The target is a WYL domain protein from Bacillales.

Target sequence: MEATGTSRAEVRVNETPRTPLVLKIEPTGAYRIVDEFKEEDISKQEDGSFRVTSDMPSGEWLYQYLLSYGDLLEVIEPVSVRLEMRNRTTKMAEKYFR

Starting nanobody, numbered sequentially along the chain: QVQLVESGGGLVQAGDSLRLSCAASGRTSSLKGMAWFRQAPGKEREFVAAIDARRGLPYYADSVRGRFTISKDNAKNTVNLRMNSLKSEDTAIYYCAAAERFYPGEILDTEFYDYWGQGTQVTVSS

Here is the predicted structure of the unmutated complex.
């Protein structure tokens, strides 16, 4: 059954906007990325870090997920997500400088 | 082969709380993620919350963040959804879902989940 509600009201109801991400993950994060990303989306780099690509849903939960990696993850692209991560991590760091 | 059975639905007033439970049975050790979806009359099934079974990390739709809490009880093989400050907009059939993998980029997609329960009705009257 197509579960779309009224045909006119909301065609994309279950689709959250997606953001294509490029992530850099430190070697110590490898144990986690093999479970959370498809193998074809993970590339080991010459410095031992991992480049991960993923088209992830946008929203507050995205930042909760990215921050769950602590300092093992860096958002390379897009710039908008990278800047928001900078904003949030700056606020976090400020709590510890007093 | 996993079976999921939801419980805890019912009729409540706006502002009330409810707790839904989803009991998993069968080959549950293969499950890496569990989630709740809901479907209001005339609408598509929409994501509510998910939990990474290994790390216990929860994820929420923006519409329920701060009001709903997903949690997992490993001893009972159950996933719970505590729903506080219920609104009429929360009226729906709530479905439990489970997957043998947990790819955060795909948790909102109903096709990602391998197993589904039959649903439990939640009705919030004003």
């Amino acid at each position: 059954m197509e579960a779309t509600g009224t045909s006119r009201a909301e065609v994309r109801v279950n689709e959250t906007p997606r953001t294509p991400l490029v992530l850099k993950i430190e070697p110590t994060g490898a144990y986690r990325i093999v479970d959370e990303f498809k193998e074809e989306d993970i590339s080991k780099q010459e410095d031992g870090s991992f480049r991960v690509t993923s088209d992830m849903p946008s929203g507050e939960w995205l930042y909760q997920y990215l921050l769950s990696y602590g300092d093992l993850l860096e958002v390379i692209e897009p710039v908008s997500v990278r800047l928001e991560m900078r904003n949030r991590t700056t606020k976090m760091a400020e709590k510890y400088f007093r | 082969q996993v079976q999921l059975v939801e419980s805890g639905g019912g009729l409540v007033q706006a502002g009330d709380s409810l707790r839904l439970s989803c009991a998993a049975s069968g080959r549950t050790s293969s499950l890496k993620g569990m989630a709740w979806f809901r479907q209001a009359p005339g609408k598509e099934r929409e994501f509510v919350a998910a939990i990474d079974a290994r790390r216990g990390l929860p994820y929420y739709a923006d519409s329920v963040r701060g009001r709903f809490t997903i949690s997992k009880d490993n001893a009972k093989n159950t996933v719970n959804l505590r729903m506080n400050s219920l609104k009429s907009e929360d009226t729906a059939i709530y479905y439990c879902a489970a997957a043998e993998r947990f790819y955060p980029g795909e948790i909102l997609d109903t096709e990602f989940y391998d197993y589904w329960g039959q649903g439990t009705q939640v009705t919030v009257s004003s």

All structures and binding effects here are model predictions, so experiments could show something different.

## Mutant 1

The binder's CDR3 residues Ile107 and Leu108 touch the target's Trp61 and its Thr16 and Pro57, respectively. What is the net effect on binding of leucine in place of Ile107 and phenylalanine in place of Leu108?

Result: A predicted gain, and this becomes the parent sequence. Leu107 makes no steady contact, but Phe108 lies against the target's Pro57 and Trp61, ring-shaped partners that plausibly suit an aromatic side chain. The binder's Arg55 also pairs with target Asp35, and its Asp62 meets target Gly59 and hydrogen-bonds to the Glu60 backbone. Neither swap can be credited alone.

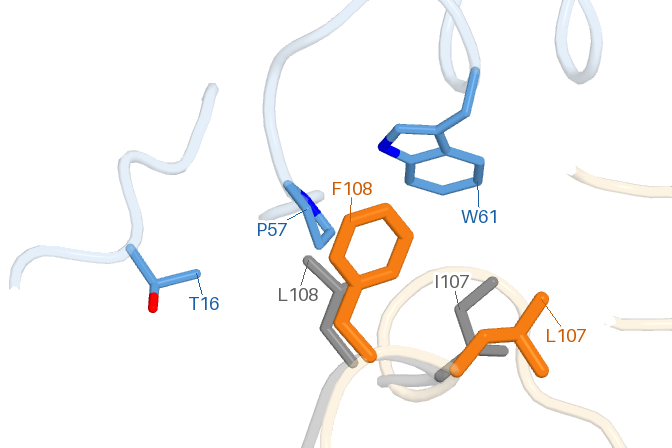
Leu107 and Phe108 near target Thr16, Pro57 and Trp61, with old side chains gray, new ones orange and target residues blue. In every panel, a dashed line is a polar contact in that particular model; some don't hold up in repeat predictions, and the text doesn't count them.

## Mutant 2

In CDR2, Leu57 grazes the target's Arg32 and Ser68; in CDR3, Pro104 rests on the target's Glu36, Trp61 and Tyr65. Would asparagine in place of Leu57 and glycine in place of Pro104 be a gain or a loss?

Result: A large predicted loss, with no reliable pose. Glycine may cost both packing surface and loop rigidity, though Asn57 could contribute.

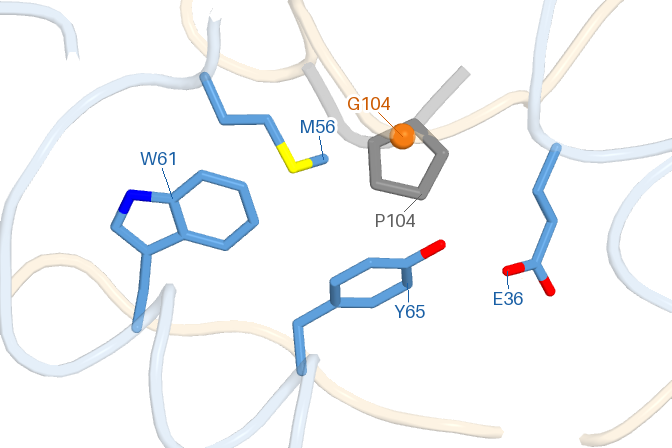
Gly104, overlaid on the parent's pose, with target Glu36, Met56, Trp61 and Tyr65.

## Mutant 3

Met34 in CDR1 has no steady target contact. With valine in place of Met34, is binding tightened or loosened?

Result: Seemingly neither, in the prediction, so the parent sequence stays. Valine also sits clear of the target.

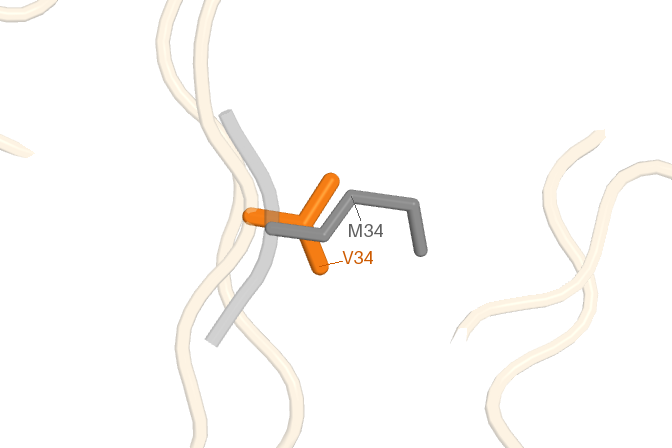
Valine in place of Met34, with no target residue near enough to draw.

## Mutant 4

Leu57 brushes the target's Arg32 and Ser68, while CDR3's Tyr103 lies along the target's Asp35, Glu36, Phe37 and Lys38. In which direction do proline in place of Leu57 and valine in place of Tyr103 push binding?

Result: Sharply downward in the model, which cannot place the binder confidently. Proline may distort CDR2, or short, nonpolar valine may suit this charged patch poorly.

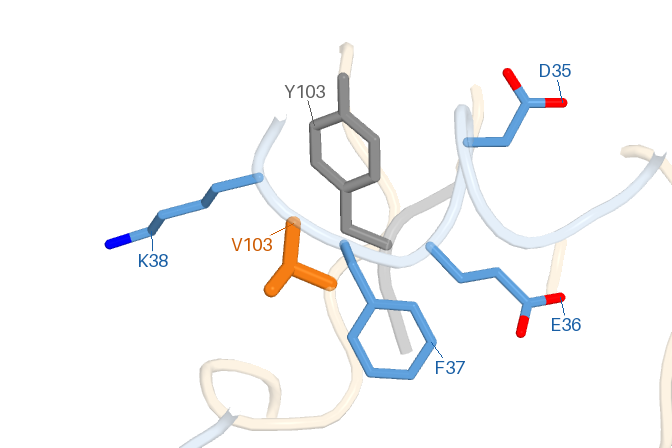
Valine in place of Tyr103, with target Asp35, Glu36, Phe37 and Lys38.

## Mutant 5

Tyr103 covers the target from Asp35 to Lys38, where a helix gives way to a loop. With only leucine in place of Tyr103, should we expect improvement?

Result: No, expect a steep decline and an uncertain pose. This swap alone is enough, perhaps because leucine offers no polar group to the surrounding charges.

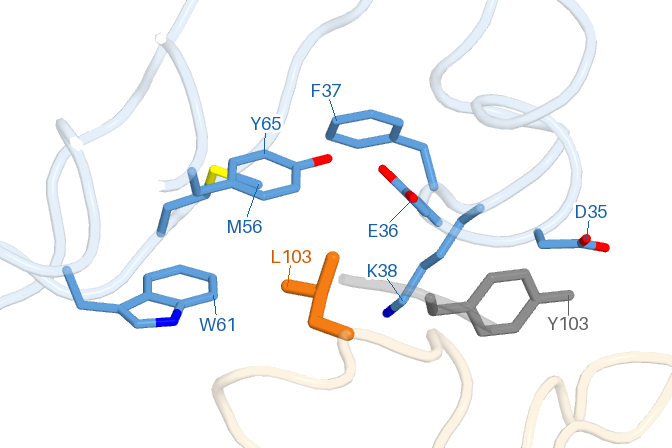
Leucine in place of Tyr103, with target residues including Asp35, Glu36, Phe37 and Lys38.

## Mutant 6

Near Tyr103's contacts with target residues 35 to 38, CDR3's Asp109 forms a salt bridge with the target's Arg18. What is the net effect of phenylalanine in place of Tyr103 and arginine in place of Asp109?

Result: A large predicted loss, without a dependable pose. Reversing the charge facing Arg18 could cause repulsion, but tyrosine's missing hydroxyl may matter too.

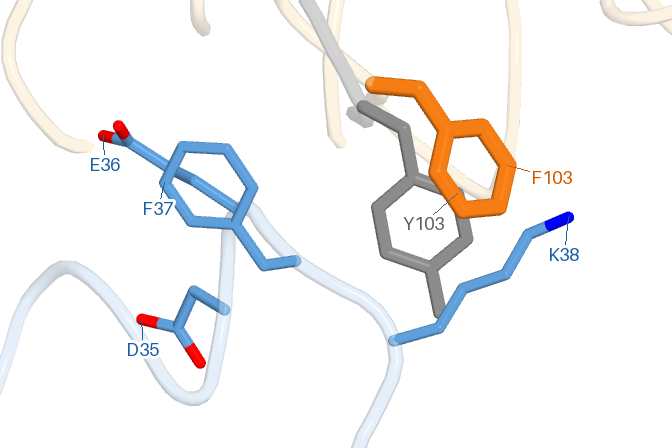
Phe103, overlaid on the parent's pose, with target Asp35, Glu36, Phe37 and Lys38.

## Mutant 7

Arg54 in CDR2 lies against the target's Asp35 and forms a salt bridge with it. Would leucine in place of Arg54 be a gain or a loss?

Result: Neither is predicted, and the swap is not kept. Leucine only skims Asp35, while the binder's framework Glu44 picks up target Asn14. The bridge looks dispensable, as exposed ion pairs often are.

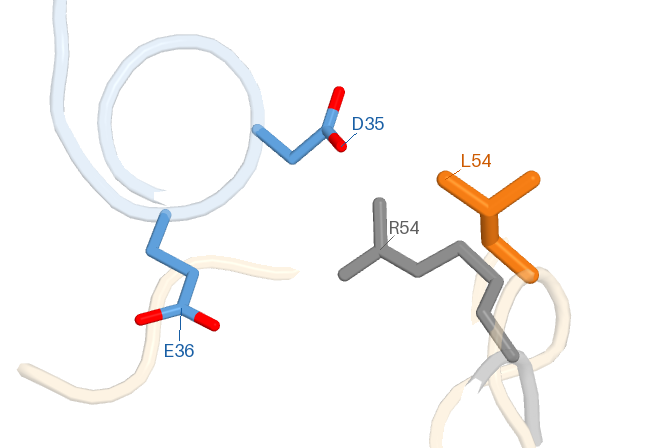
Leucine in place of Arg54, with target Asp35 and Glu36.

## Mutant 8

Arg54 pairs with the target's Asp35. Its neighbor Arg55 pairs with the target's Asp35 and Glu36 and touches the like-charged Arg32. With glutamate in place of Arg54 and leucine in place of Arg55, is binding tightened or loosened?

Result: Loosened, by the look of the prediction. Leu55 still touches Arg32, but the salt bridges vanish and Glu54 brings negative charge near Asp35. Lost attraction, new repulsion or both could be responsible.

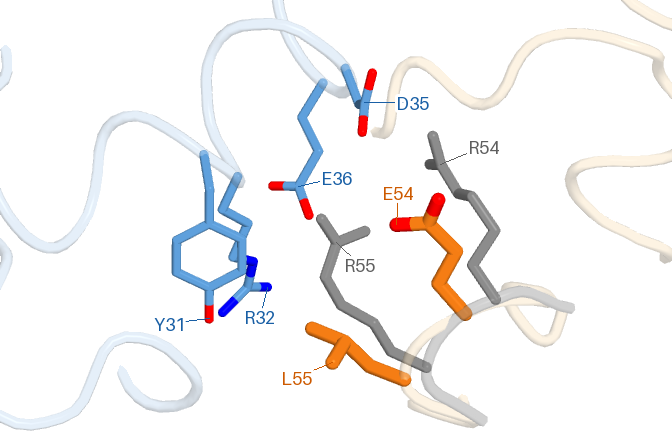
Glu54 and Leu55 with target Tyr31, Arg32, Asp35 and Glu36.

## Mutant 9

CDR2's Asp52 sits near the target's like-charged Glu36, and CDR3's Gly105 makes a backbone hydrogen bond to the target's Arg18. In which direction do asparagine in place of Asp52 and tryptophan in place of Gly105 push binding?

Result: Far downward in the prediction, with no trustworthy pose. Asparagine should ease repulsion, so tryptophan crowding a close backbone approach is the likelier, though unproven, cause.

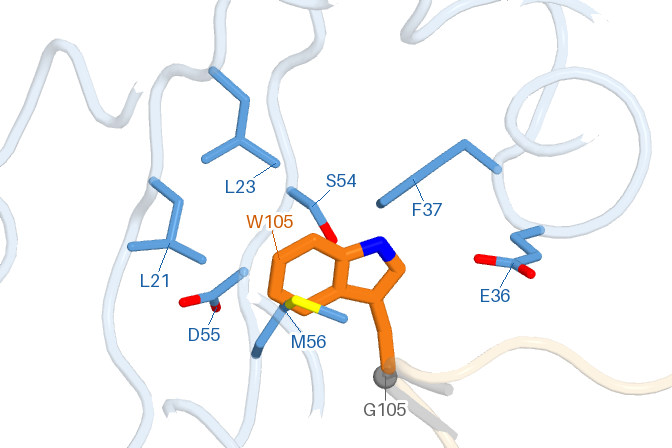
Trp105, overlaid on the parent's pose, with target residues including Glu36, Phe37 and Met56.

## Mutant 10

Arg55 bridges to the target's Asp35 and Glu36, which Tyr103 also touches. With threonine in place of Arg55 and leucine in place of Tyr103, should we expect improvement?

Result: No, expect a decline. The pose is unresolved, and Leu103, already harmful alone, could account for the loss.

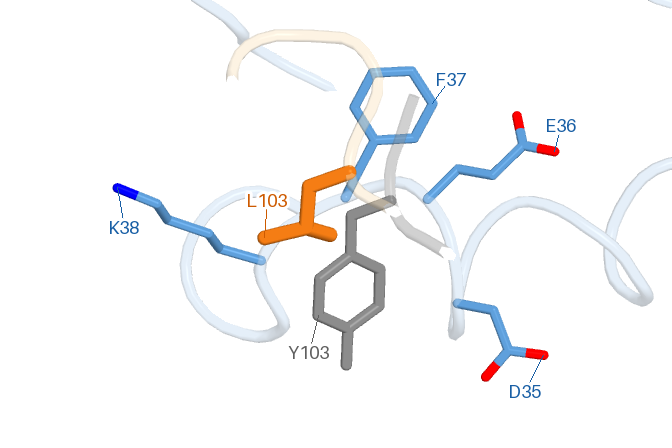
Leucine in place of Tyr103, with target Asp35, Glu36, Phe37 and Lys38.

## Mutant 11

Phe112 in CDR3 makes no lasting contact with the target. What is the net effect of histidine in place of Phe112?

Result: A large predicted gain, making this the parent sequence. His112 also stays off the target. However, the binder's Pro104 adds target Phe37 and Met56, Leu107 reaches target Trp61, and Tyr103 leaves target Asp35. Histidine may act indirectly, by reseating the loop.

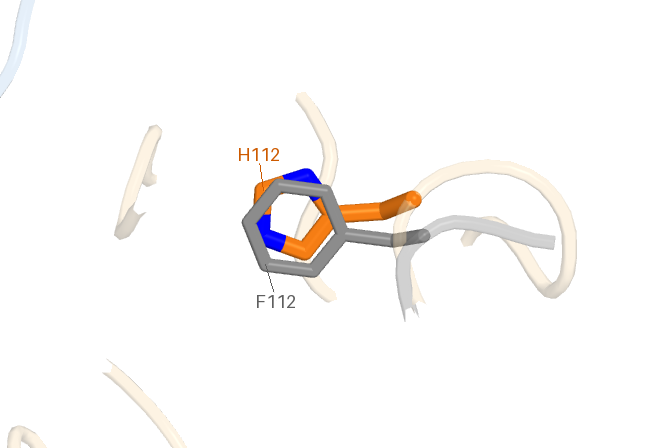
Histidine in place of Phe112, with no target residue near enough to draw.

## Mutant 12

Arg54 still forms its salt bridge with the target's Asp35. Would threonine in place of Arg54 be a gain or a loss?

Result: Neither one, the model suggests, and arginine stays. Threonine loses the contact altogether, further evidence that this bridge adds little.

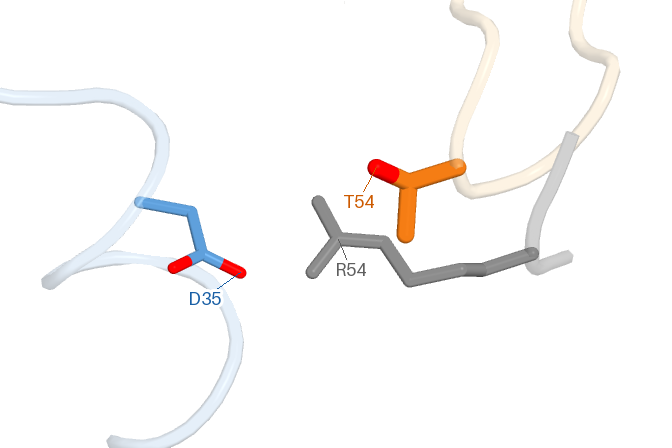
Threonine in place of Arg54, with target Asp35.

## Mutant 13

Tyr103 now touches the target's Glu36, Phe37 and Lys38, and Gly105's backbone bonds to the target's Arg18. With aspartate in place of Tyr103 and methionine in place of Gly105, is binding tightened or loosened?

Result: Greatly loosened in the prediction, with no settled pose. Aspartate may repel Glu36, and methionine may not fit where glycine did.

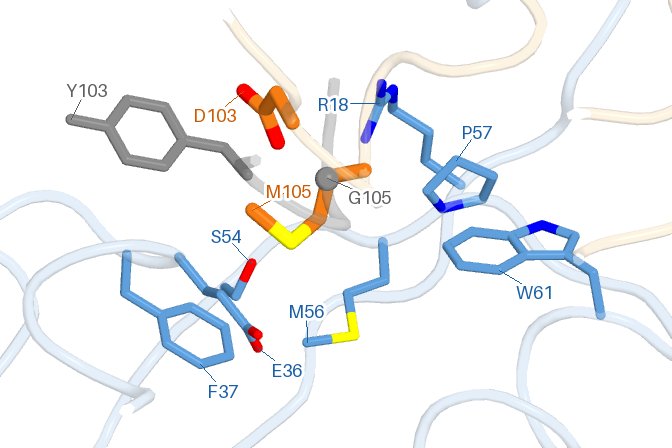
Asp103 and Met105 with target residues including Arg18, Glu36, Phe37 and Met56.

## Mutant 14

CDR1's Gly33 has no steady target contact, while Tyr103 rests on the target's Glu36, Phe37 and Lys38. In which direction do alanine in place of Gly33 and arginine in place of Tyr103 push binding?

Result: Upward, as modelled, and both swaps enter the parent sequence. Ala33 stays off the target. Arg103 lies against Glu36, despite Lys38's like charge nearby, and the binder's Phe102 gains target Glu36 and Tyr65. A long side chain with a polar tip may suit this patch, as tyrosine did, but alanine could also help by steadying the nanobody.

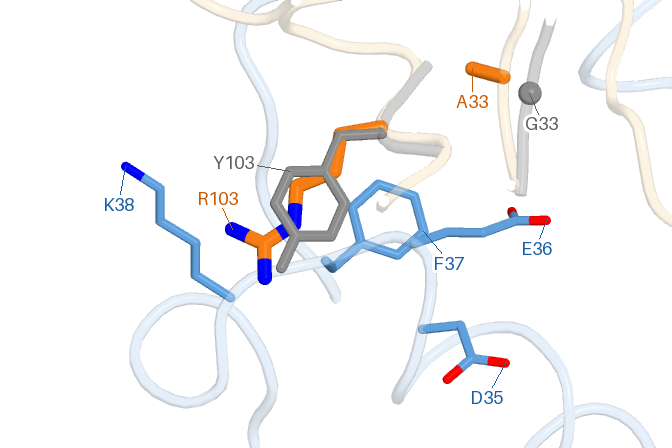
Ala33 and Arg103 with target Asp35, Glu36, Phe37 and Lys38.

## Mutant 15

Pro104 nestles among the target's Glu36, Phe37, Met56, Trp61 and Tyr65. With asparagine in place of Pro104, should we expect improvement?

Result: No, expect a severe decline, with no credible pose. This mostly hydrophobic pocket probably favors proline's rigid, nonpolar ring, which glycine also lacked.

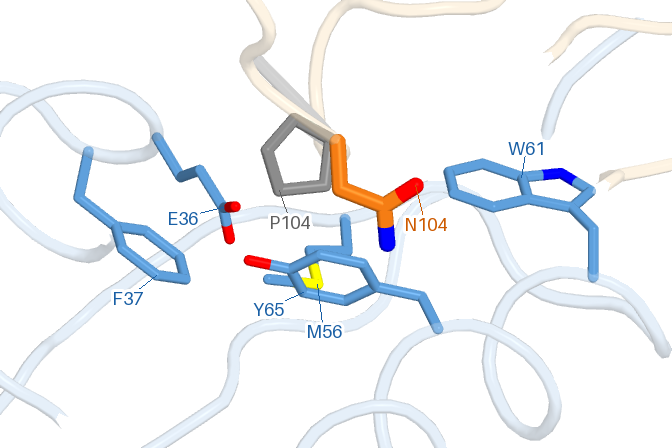
Asparagine in place of Pro104, with target Glu36, Phe37, Met56, Trp61 and Tyr65.

## Mutant 16

In CDR2, Arg55 touches the target's Arg32 and pairs with its Glu36, while Tyr59 lies on the target's helical Trp61, Gln64 and Tyr65. What is the net effect of methionine in place of Arg55 and aspartate in place of Tyr59?

Result: A large predicted loss, and the pose shifts. Met55 meets target Ser68, Asp59 retains only Trp61, and the binder's Arg54 trades target Asp35 for the like-charged Arg32. Losing the aromatic packing, the Glu36 bridge or both probably unseats CDR2.

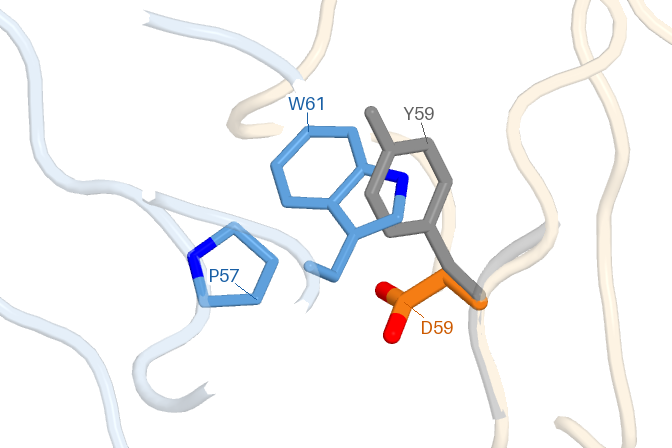
Aspartate in place of Tyr59, the old binder overlaid on the new pose, with target Pro57 and Trp61.

## Mutant 17

Lys32 in CDR1 has no steady hold on the target. Would tyrosine in place of Lys32 be a gain or a loss?

Result: Neither is predicted, so the parent sequence stands. Tyrosine makes no steady contact either, while the binder's Arg103 exchanges its contact with target Glu36 for a hydrogen bond to the Phe37 backbone.

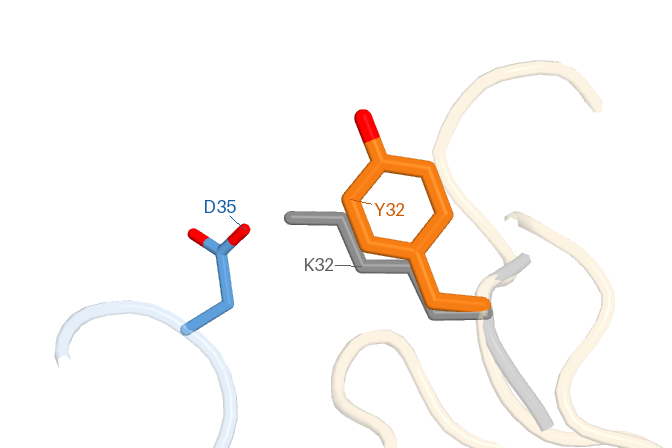
Tyrosine in place of Lys32, with target Asp35.

## What the target wants

The best design is mutant 14, which carries Ala33, Arg103, Leu107, Phe108 and His112 and is predicted to bind far better than the start, with a confidently modelled interface.

Final sequence: QVQLVESGGGLVQAGDSLRLSCAASGRTSSLKAMAWFRQAPGKEREFVAAIDARRGLPYYADSVRGRFTISKDNAKNTVNLRMNSLKSEDTAIYYCAAAERFRPGELFDTEHYDYWGQGTQVTVSS

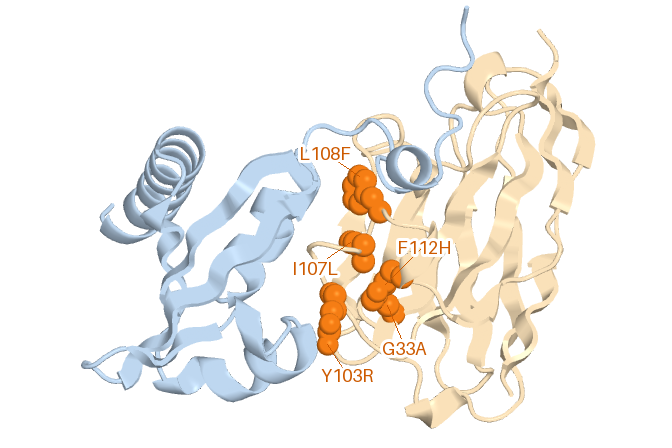
The final complex, target pale blue and binder pale orange, with side chains changed from the start as orange spheres.

The predictions favor nonpolar packing around the target's Trp61, led by the binder's Pro104 and supported by Tyr59, Phe102, Leu107 and Phe108. They also favor histidine over phenylalanine at binder position 112, although it makes no steady target contact.

Around the target's Glu36, they favor a long, polar-tipped residue at binder position 103, arginine or tyrosine, and probably Arg55. Facing the target's Arg18, the binder's Gly105 and Asp109 seem worth keeping. The evidence for positions 55, 59, 105 and 109 comes only from paired swaps. Binder positions 32, 34 and 54 tolerate the uncharged replacements tried.

The clearest things to avoid are leucine at 103 and asparagine at 104. More tentatively, the predictions disfavor bulk at 105, positive charge at 109, and acidic side chains at 54, 59 or 103.